Side-chain swaps in an antibody against a Pseudomonas PqqD family protein

Our target is a PqqD family protein from Pseudomonas: MPHLAANSHVIRSPELIATEMDGDIVMMHVRSGQYFGISGVGPRLWALLERPMTIEQMTNTIVSEYKVDEQTCRGDILIFVQALLDQGAAQII

Our starting antibody Fv, with heavy chain (HC) and light chain (LC) each numbered sequentially: VH: QVQLVQSGAEVKKPGASVKVSCKASGYTNTSYSMNWVRQAPGQGLEWMGDIKSFTGLIQYDKKFQGRVTMTRDTSISTAYMELSRLRSDDTAVYYCARADIDYEEPGKNEVWGQGTTVTVSS VL: DIQMTQSPSFLSASVGDRVTITCRASQGISNKLAWYQQKPEKAPKRLIYAASNLDSGVPSRFSGSGSGTEFTLTISSLQPEDFATYYCQQSYSVPYTFGQGTKLEIK

Predicted complex (target, then binder):
């Protein structure tokens, strides 16, 4: 599993095909054909990962756009990014 | 305290679909994971997938991919699991299980529904 | 997929006994391990999360230890209500697999 450090920069993987459907995102890993989905705040986080981002940068953006407390937001973003890394949907650079 | 109440037992023919509901009652935080787990008669527990409440991330065990859809309707605090193209070996008790997302204590405050028996008979 | 193997699959013990159940992961899972108790016709109940943390309301006779690939659930003095099937589950990597279970019966 990729190790996510405080200053790690994460970007979405170029090896995935992602399609937006009614505000949700369906992603497919080209080699495996495996699908998974993102809804809620997830699509915004996915868009942020178009460029290299740290957890702090993502957290700051989301708390500026949504009514959510910073500590909770940071924790949920950490879990989200780690899940993307584990599934190969994102990578550390 | 959160309680999870699932829809009633179902009897289905092979090739049909089933949609199980899981309604949460009580006050809930905004961040949790809703898991679906099944148990065939006399067998162990099998994780099927989950949905994260804040980010909306949905993950399936690949053995069910293409046949399972997990959704939720937040307006009525209800999660759903739909399994299509049913086979006799899909006969099982289906459980929903909710755990709070807490990055310091992951999975804290876990609650299970009572289970929904789905019987697929030919 | 990470495979979880419990040992033993079946255990017979008496009230008051100390019981140890082990769970081995096919690869390292850090401390991402939970223990569940399930009685017949009932939903599972989590006893321990993150390898060693007791869930709320779980008696202190239950304890968990281990990290990496080897994990242990210990019941220090069996009570009549402890006869059940026990499962471990890893939450390190999707799919979050369970062990095959350990049925603990009264001797």

All structures and binding effects here are computed estimates, and none has been checked by experiment.

1. We begin with HC K52Q + HC L57D + LC V94N. The old residues make only glancing contact: HC Lys52 with target Ile79, HC Leu57 with target Phe36 to Ile38, Phe80 and Ala83, and LC Val94 with target Gln87. The modelled interaction gets much weaker, so the starting design remains the incumbent, our best so far. No reliable pose emerges. A charge beside hydrophobic target residues may be costly, but we cannot separate the swaps.

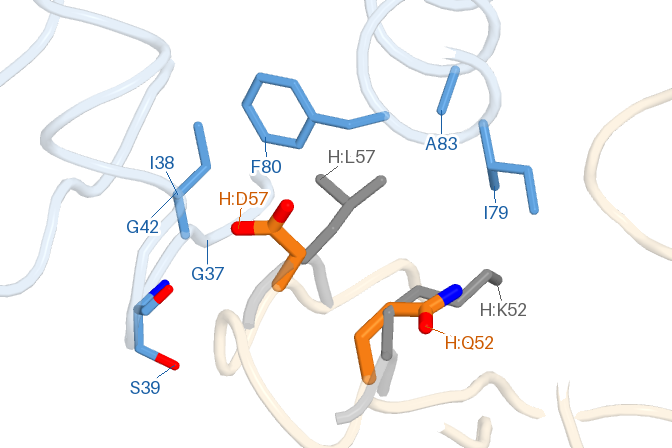
HC L57D + HC K52Q are overlaid on the earlier pose, old side chains gray and new ones orange, with target residues including Ile38, Ile79 and Phe80 in blue. These views use one predicted model apiece and draw its polar contacts as dashes; the text follows the consensus of the predictions, so the two can differ.

2. Now take HC T55V + HC I101V + LC Y92Q. HC Thr55 makes a backbone hydrogen bond with target Gly42 and rests against target Phe80; HC Ile101 touches target Ile79, and LC Tyr92 target Met1. The combination is computed to be unfavorable, and we drop it. The antibody cannot be placed with confidence, so contacts cannot tell us which swap is responsible.

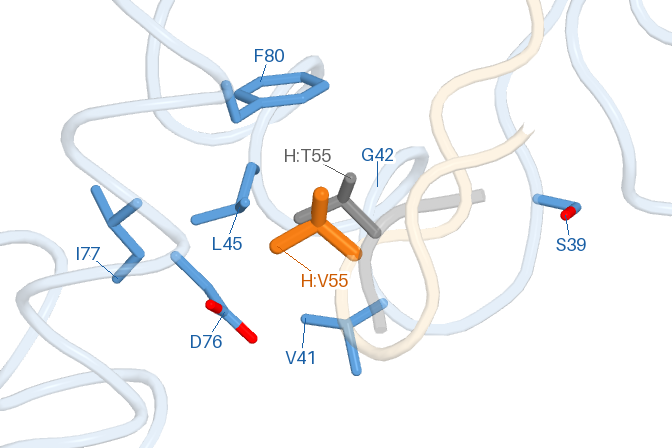
HC T55V is shown with target residues including Gly42, Leu45 and Phe80.

3. Next comes HC F54K + HC Y103T + LC V94D. HC Phe54 nestles among target Val41, Ile62, Val68 and Asp76, its backbone bonded to that of Val41. HC Tyr103 lies on target Gly75, and LC Val94 grazes target Gln87. This variant is predicted to diminish binding greatly, and its pose is uncertain. Lysine in a largely hydrophobic pocket is a plausible culprit, though the other swaps may contribute.

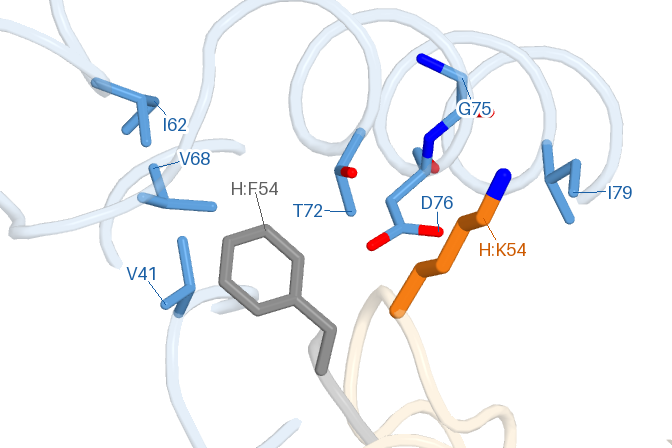
HC F54K is overlaid on the earlier pose, near target Val41, Ile62, Val68 and Asp76.

4. Consider HC T55N + HC L57S + LC V94E. These replace, respectively, the threonine at target Gly42 and Phe80, the leucine skimming the target's strand and helix, and the valine near target Gln87. The modelled interaction becomes far weaker, leaving the incumbent in place. There is no trustworthy pose to inspect. Together, the more polar side chains may suit the surface around target Phe80 poorly.

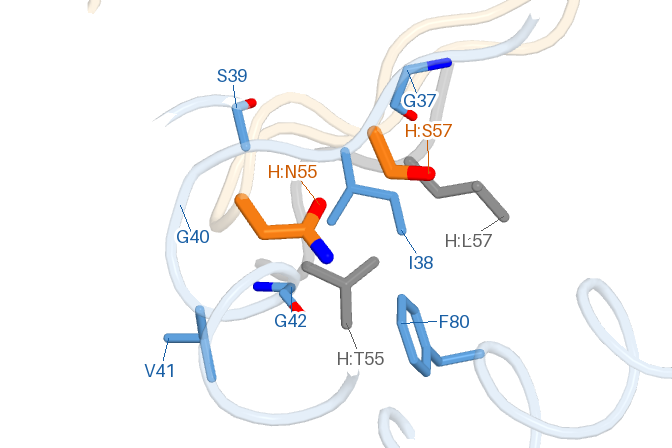
HC T55N + HC L57S are overlaid on the earlier pose, beside target Gly37 to Gly42 and Phe80.

5. Here is a single swap, HC K52Y, in CDR-H2, where the lysine just brushes target Ile79. It is predicted to boost binding and becomes the incumbent. The tyrosine now sits against that isoleucine. Elsewhere, HC Leu57 settles onto target Phe80, HC Ile101 reaches target Asp76, and HC Arg72 hydrogen-bonds to target Ser39. An aromatic ring probably covers this hydrophobic spot on the helix better than a flexible, charged chain.

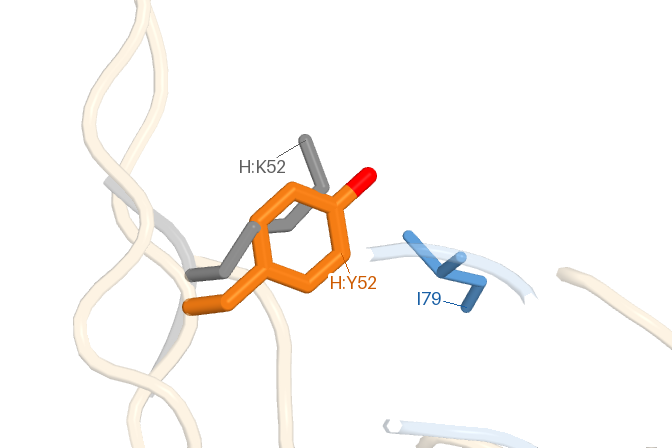
HC K52Y appears beside target Ile79.

6. We turn to HC G56Y, at a CDR-H2 glycine whose backbone bonds to the backbone of target Ser39. The swap is computed to be highly unfavorable and is discarded. No dependable pose is found. With the main chains so close, there may be no room for a ring, or the loop may need glycine's unusual backbone angles.

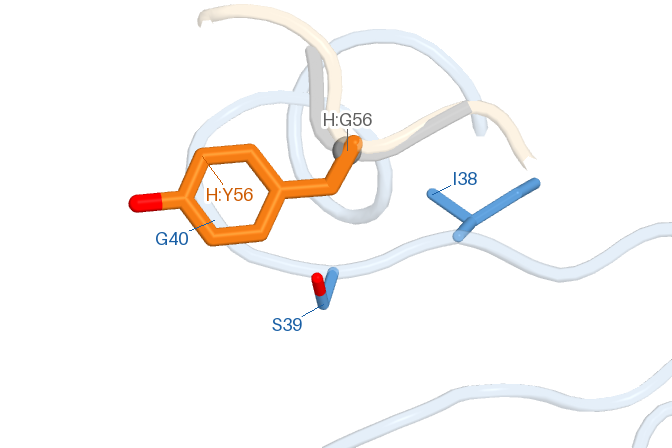
HC G56Y is drawn with target Ile38, Ser39 and Gly40.

7. Over in CDR-L3, LC Y92F removes the hydroxyl from a tyrosine that leans on target Met1. The modelled interaction is essentially unchanged, and the incumbent keeps its tyrosine. Phenylalanine makes the same contact, suggesting that the hydroxyl adds little.

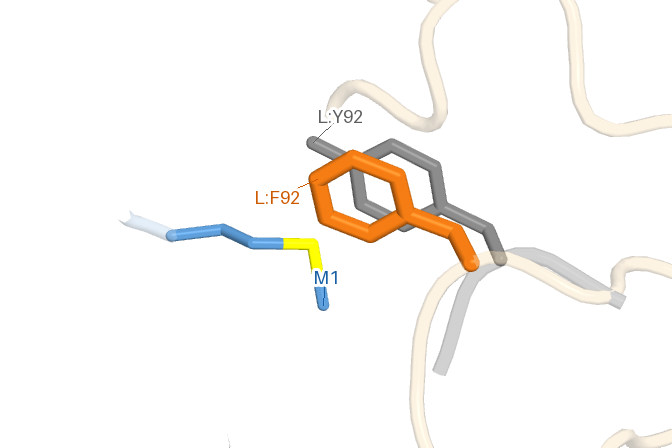
LC Y92F is shown next to target Met1.

8. Back in CDR-H2, we have HC T55L. In the incumbent, this threonine touches target Leu45, Asp76 and Phe80 and shares a backbone bond with target Gly42. The modelled interaction gets weaker, so threonine stays. Leucine trades target Leu45 for Val41 and Ile77, and its neighbors gain some contacts. However, HC Phe54 loses its backbone bond to target Val41, HC Arg72 its bond to target Ser39, and HC Ile101 its contact with target Asp76. The extra bulk seems to shift the loop.

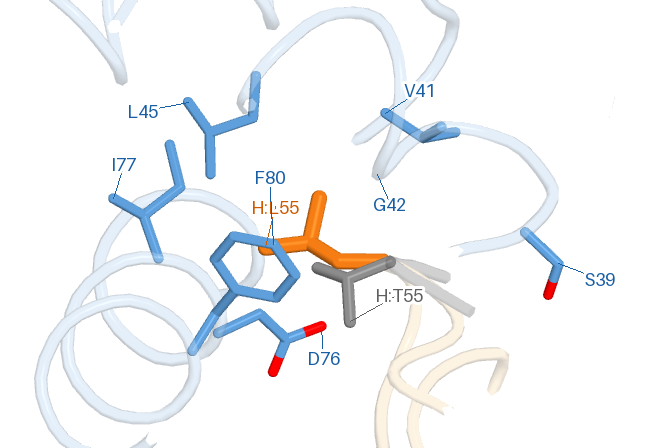
HC T55L is seen among target Val41, Gly42, Leu45, Asp76, Ile77 and Phe80.

9. This variant combines HC S31K + HC Y52V + HC Y103L. HC Ser31 hydrogen-bonds to target Asp76, HC Tyr52 covers target Ile79, and HC Tyr103 lies along target Gly75 and Leu78. The set is predicted to diminish binding sharply and is left behind. Its placement is unresolved. Removing aromatic surface and the serine hydroxyl together may loosen the hold on the helix, with each swap's share unknown.

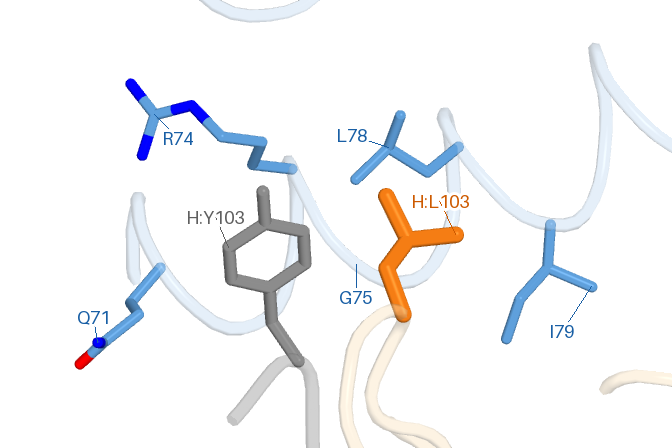
HC Y103L is overlaid on the earlier pose, near target Gln71, Arg74, Gly75 and Leu78.

10. Now look at HC I58L. The isoleucine rests on target Gly37, in a strand, and their backbones are hydrogen-bonded. The modelled interaction gets stronger, and this swap joins HC K52Y in the incumbent. Leucine keeps the same contacts, while HC Thr55 gains a backbone bond with target Ser39. Moving the side-chain branch outward perhaps lets CDR-H2 align better with the target's main chain.

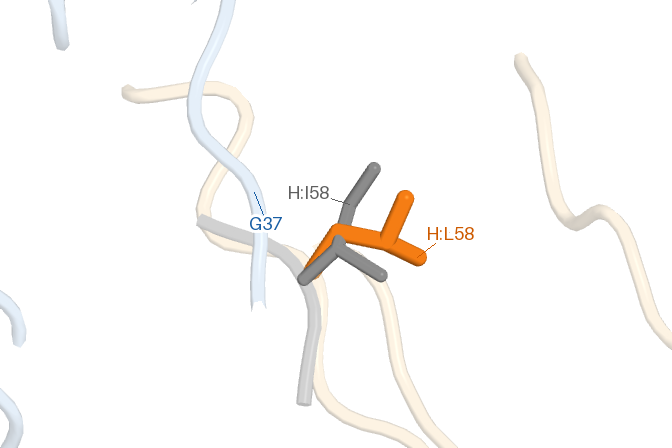
HC I58L appears with target Gly37.

11. HC A99V enlarges a CDR-H3 residue that has no lasting contact with the target. The change is computed to be unfavorable, and the incumbent stands. Valine makes no stable contact either, but HC Leu57 comes away from target Phe80 and Ala83, and HC Ile101 from target Gly75. The effect is presumably indirect, through loop shape.

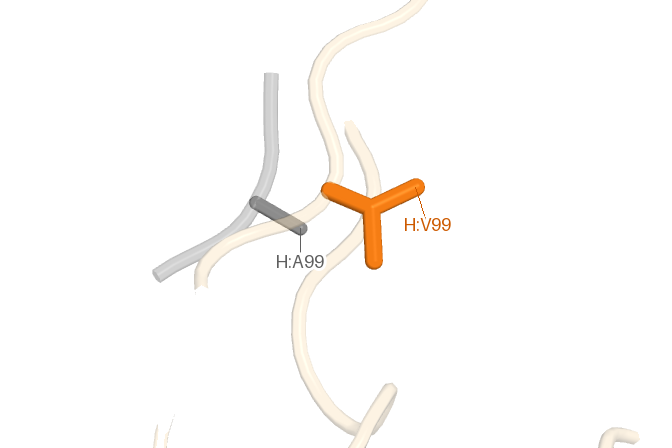
HC A99V is shown with no target residue near enough to draw.

12. Next we have HC A99V + HC I101V + HC E105D, all in CDR-H3. Of the old residues, only HC Ile101 consistently touches the target, at Gly75, Asp76 and Ile79. The combination is computed to be favorable, and all three swaps enter the incumbent. HC Val101 keeps those contacts and the other two gain none, so contacts do not explain the result. Since HC A99V alone is predicted to diminish binding, one or both companions apparently offset or alter its effect.

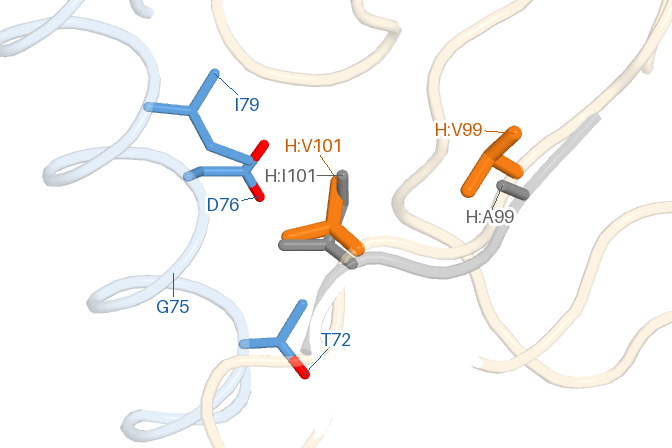
HC I101V + HC A99V are drawn with target Thr72, Gly75, Asp76 and Ile79.

13. With HC G56Q, a flexible polar residue replaces the glycine bonded to the backbone of target Ser39. The modelled interaction gets far weaker, and we keep glycine. The variant has no convincing pose. Because glutamine and tyrosine fare alike despite their different chemistry, the likely requirement is glycine's small size or backbone freedom.

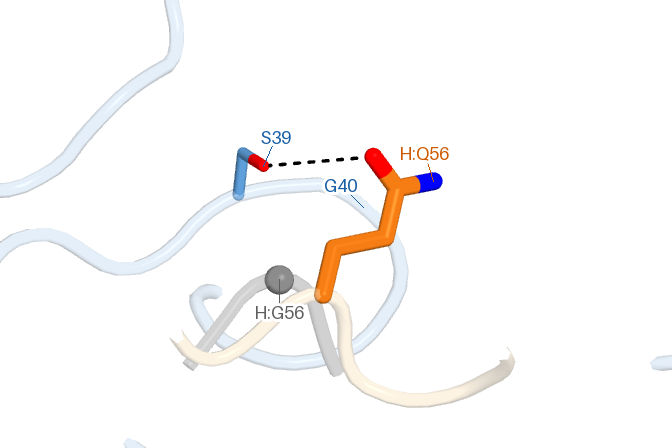
HC G56Q is shown beside target Ser39 and Gly40.

14. In CDR-H1, HC S31D replaces the serine that hydrogen-bonds to target Asp76. This is computed to be strongly unfavorable, so serine stays. The new aspartate touches target Thr72, but loses the bond and sits near the negative charge of target Asp76. Repulsion probably unsettles the wider interface: HC Thr55, Leu57 and Gln65 lose their links to target Ser39, Ala83 and Gly33, respectively.

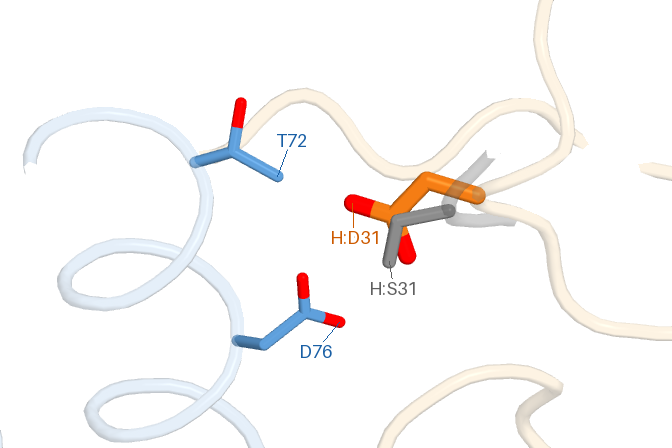
HC S31D appears with target Thr72 and Asp76.

15. Take HC Y103R, where the CDR-H3 tyrosine spreads across target Gln71, Arg74, Gly75 and Leu78. Arginine is predicted to diminish binding and is not kept. It only grazes target Gln71, and HC Gln65 loses its bond to target Gly33. A broad ring likely fits the shallow patch over the helix's glycine better than a long, charged chain.

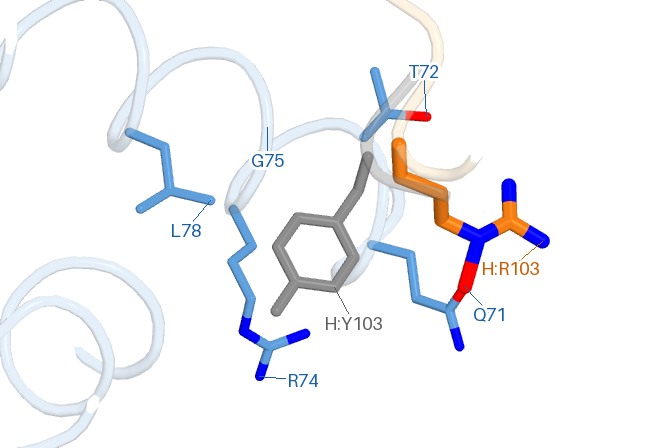
HC Y103R is seen with target Gln71, Arg74, Gly75 and Leu78.

16. HC F54Y adds a hydroxyl to the ring lodged among target Val41, Ile62, Val68 and Asp76. The modelled interaction becomes much weaker, and phenylalanine remains. Tyrosine preserves the backbone bond to target Val41 and most of the packing, losing only target Ile62. That is little visible change for so large an effect; the hydrophobic pocket may lack space or a bonding partner for the hydroxyl.

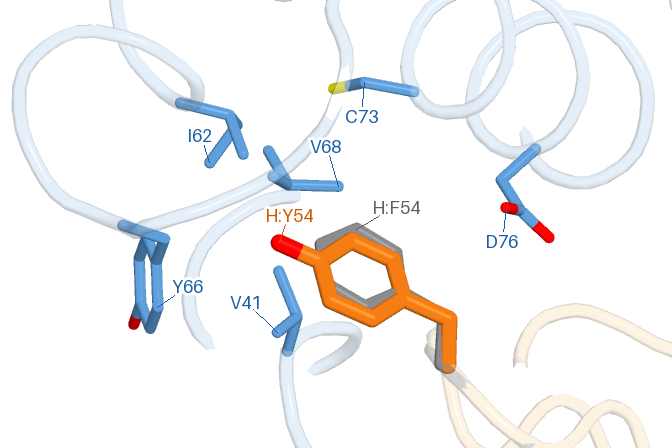
HC F54Y is drawn among target Val41, Ile62, Tyr66, Val68 and Asp76.

17. Now consider HC V101H, at the valine sitting against target Gly75, Asp76 and Ile79. The swap is predicted to diminish binding severely, and we retain valine. Of those partners, histidine keeps only Ile79. HC Phe54 picks up target Cys73, but HC Thr55, Leu57 and Gln65 let go of target Ser39, Ala83 and Gly33, respectively. A larger, polar ring probably fits badly this close to the helix.

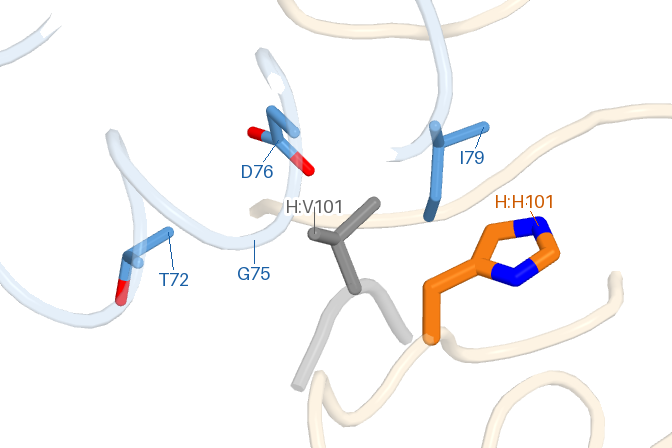
HC V101H is shown with target Thr72, Gly75, Asp76 and Ile79.

18. HC T55Q lengthens the residue that touches target Phe80 and makes backbone bonds with target Ser39 and Gly42. It is computed to be unfavorable, and the incumbent holds. Glutamine keeps target Gly42 and Phe80, and both touches target Asp76 and bonds to its backbone. It loses the bond to target Ser39, although HC Gly56 gains one there. As with leucine, new contacts seem not to repay a disturbed backbone pairing.

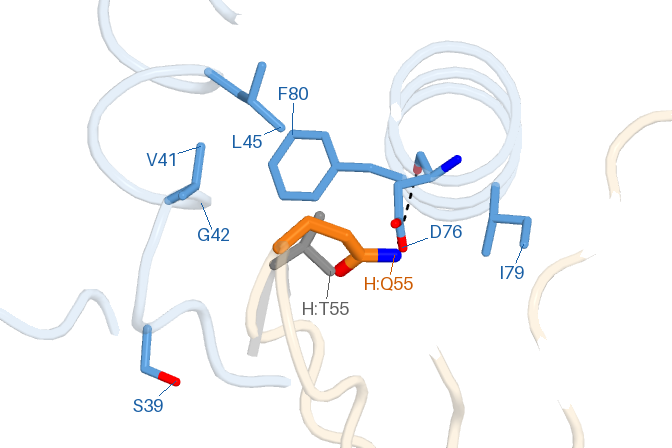
HC T55Q appears with target Ser39, Gly42, Asp76 and Phe80.

Our best design overall is therefore variant 12, carrying HC K52Y + HC I58L + HC A99V + HC I101V + HC E105D, with LC unchanged. Its modelled interaction is much stronger than the starting design's, and its interface is predicted with confidence.

Here is its sequence: VH: QVQLVQSGAEVKKPGASVKVSCKASGYTNTSYSMNWVRQAPGQGLEWMGDIYSFTGLLQYDKKFQGRVTMTRDTSISTAYMELSRLRSDDTAVYYCARVDVDYEDPGKNEVWGQGTTVTVSS VL: DIQMTQSPSFLSASVGDRVTITCRASQGISNKLAWYQQKPEKAPKRLIYAASNLDSGVPSRFSGSGSGTEFTLTISSLQPEDFATYYCQQSYSVPYTFGQGTKLEIK

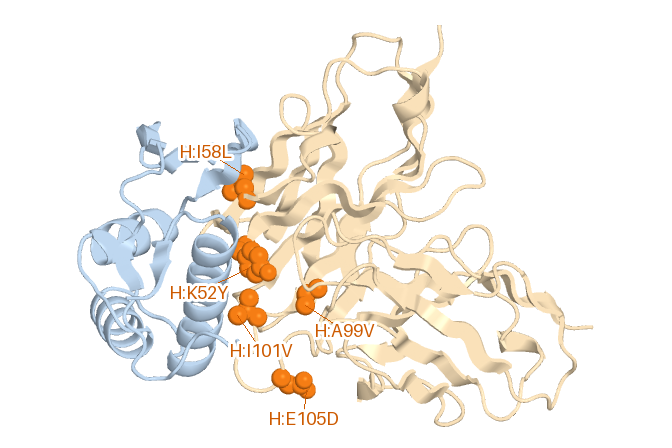
The whole final complex shows the target in pale blue and the binder in pale orange, with side chains that differ from the start as orange spheres.

So what does this target want? The predictions favor a CDR-H2 that pairs backbone to backbone with it: HC Phe54 with target Val41, HC Thr55 with target Ser39 and Gly42, HC Gly56 with target Ser39, and HC Leu58 with target Gly37. They prefer compact threonine at HC 55, glycine at HC 56, and leucine over isoleucine at HC 58. Framework residues HC Tyr60, Gln65 and Arg72 add hydrogen bonds to target Gly33 to Tyr35 and Ser39, though no variant tests them.

Around that pairing, the predictions favor closely fitted hydrophobic surfaces. That means phenylalanine at HC 54 for the pocket lined by target Val41, Ile62 and Val68, and leucine at HC 57 against target Phe80 and Ala83. Along the helix, it means tyrosine at HC 52 over target Ile79, tyrosine at HC 103 over target Gly75, a modest aliphatic residue at HC 101, and a small, neutral hydrogen-bond donor at HC 31 for target Asp76.

Finally, they favor avoiding negative charge beside target Asp76, polar groups in the pocket, bulkier residues at HC 55 and 56, histidine at HC 101 and arginine at HC 103. In these models, an added contact seems worth having only when the backbone pairing survives.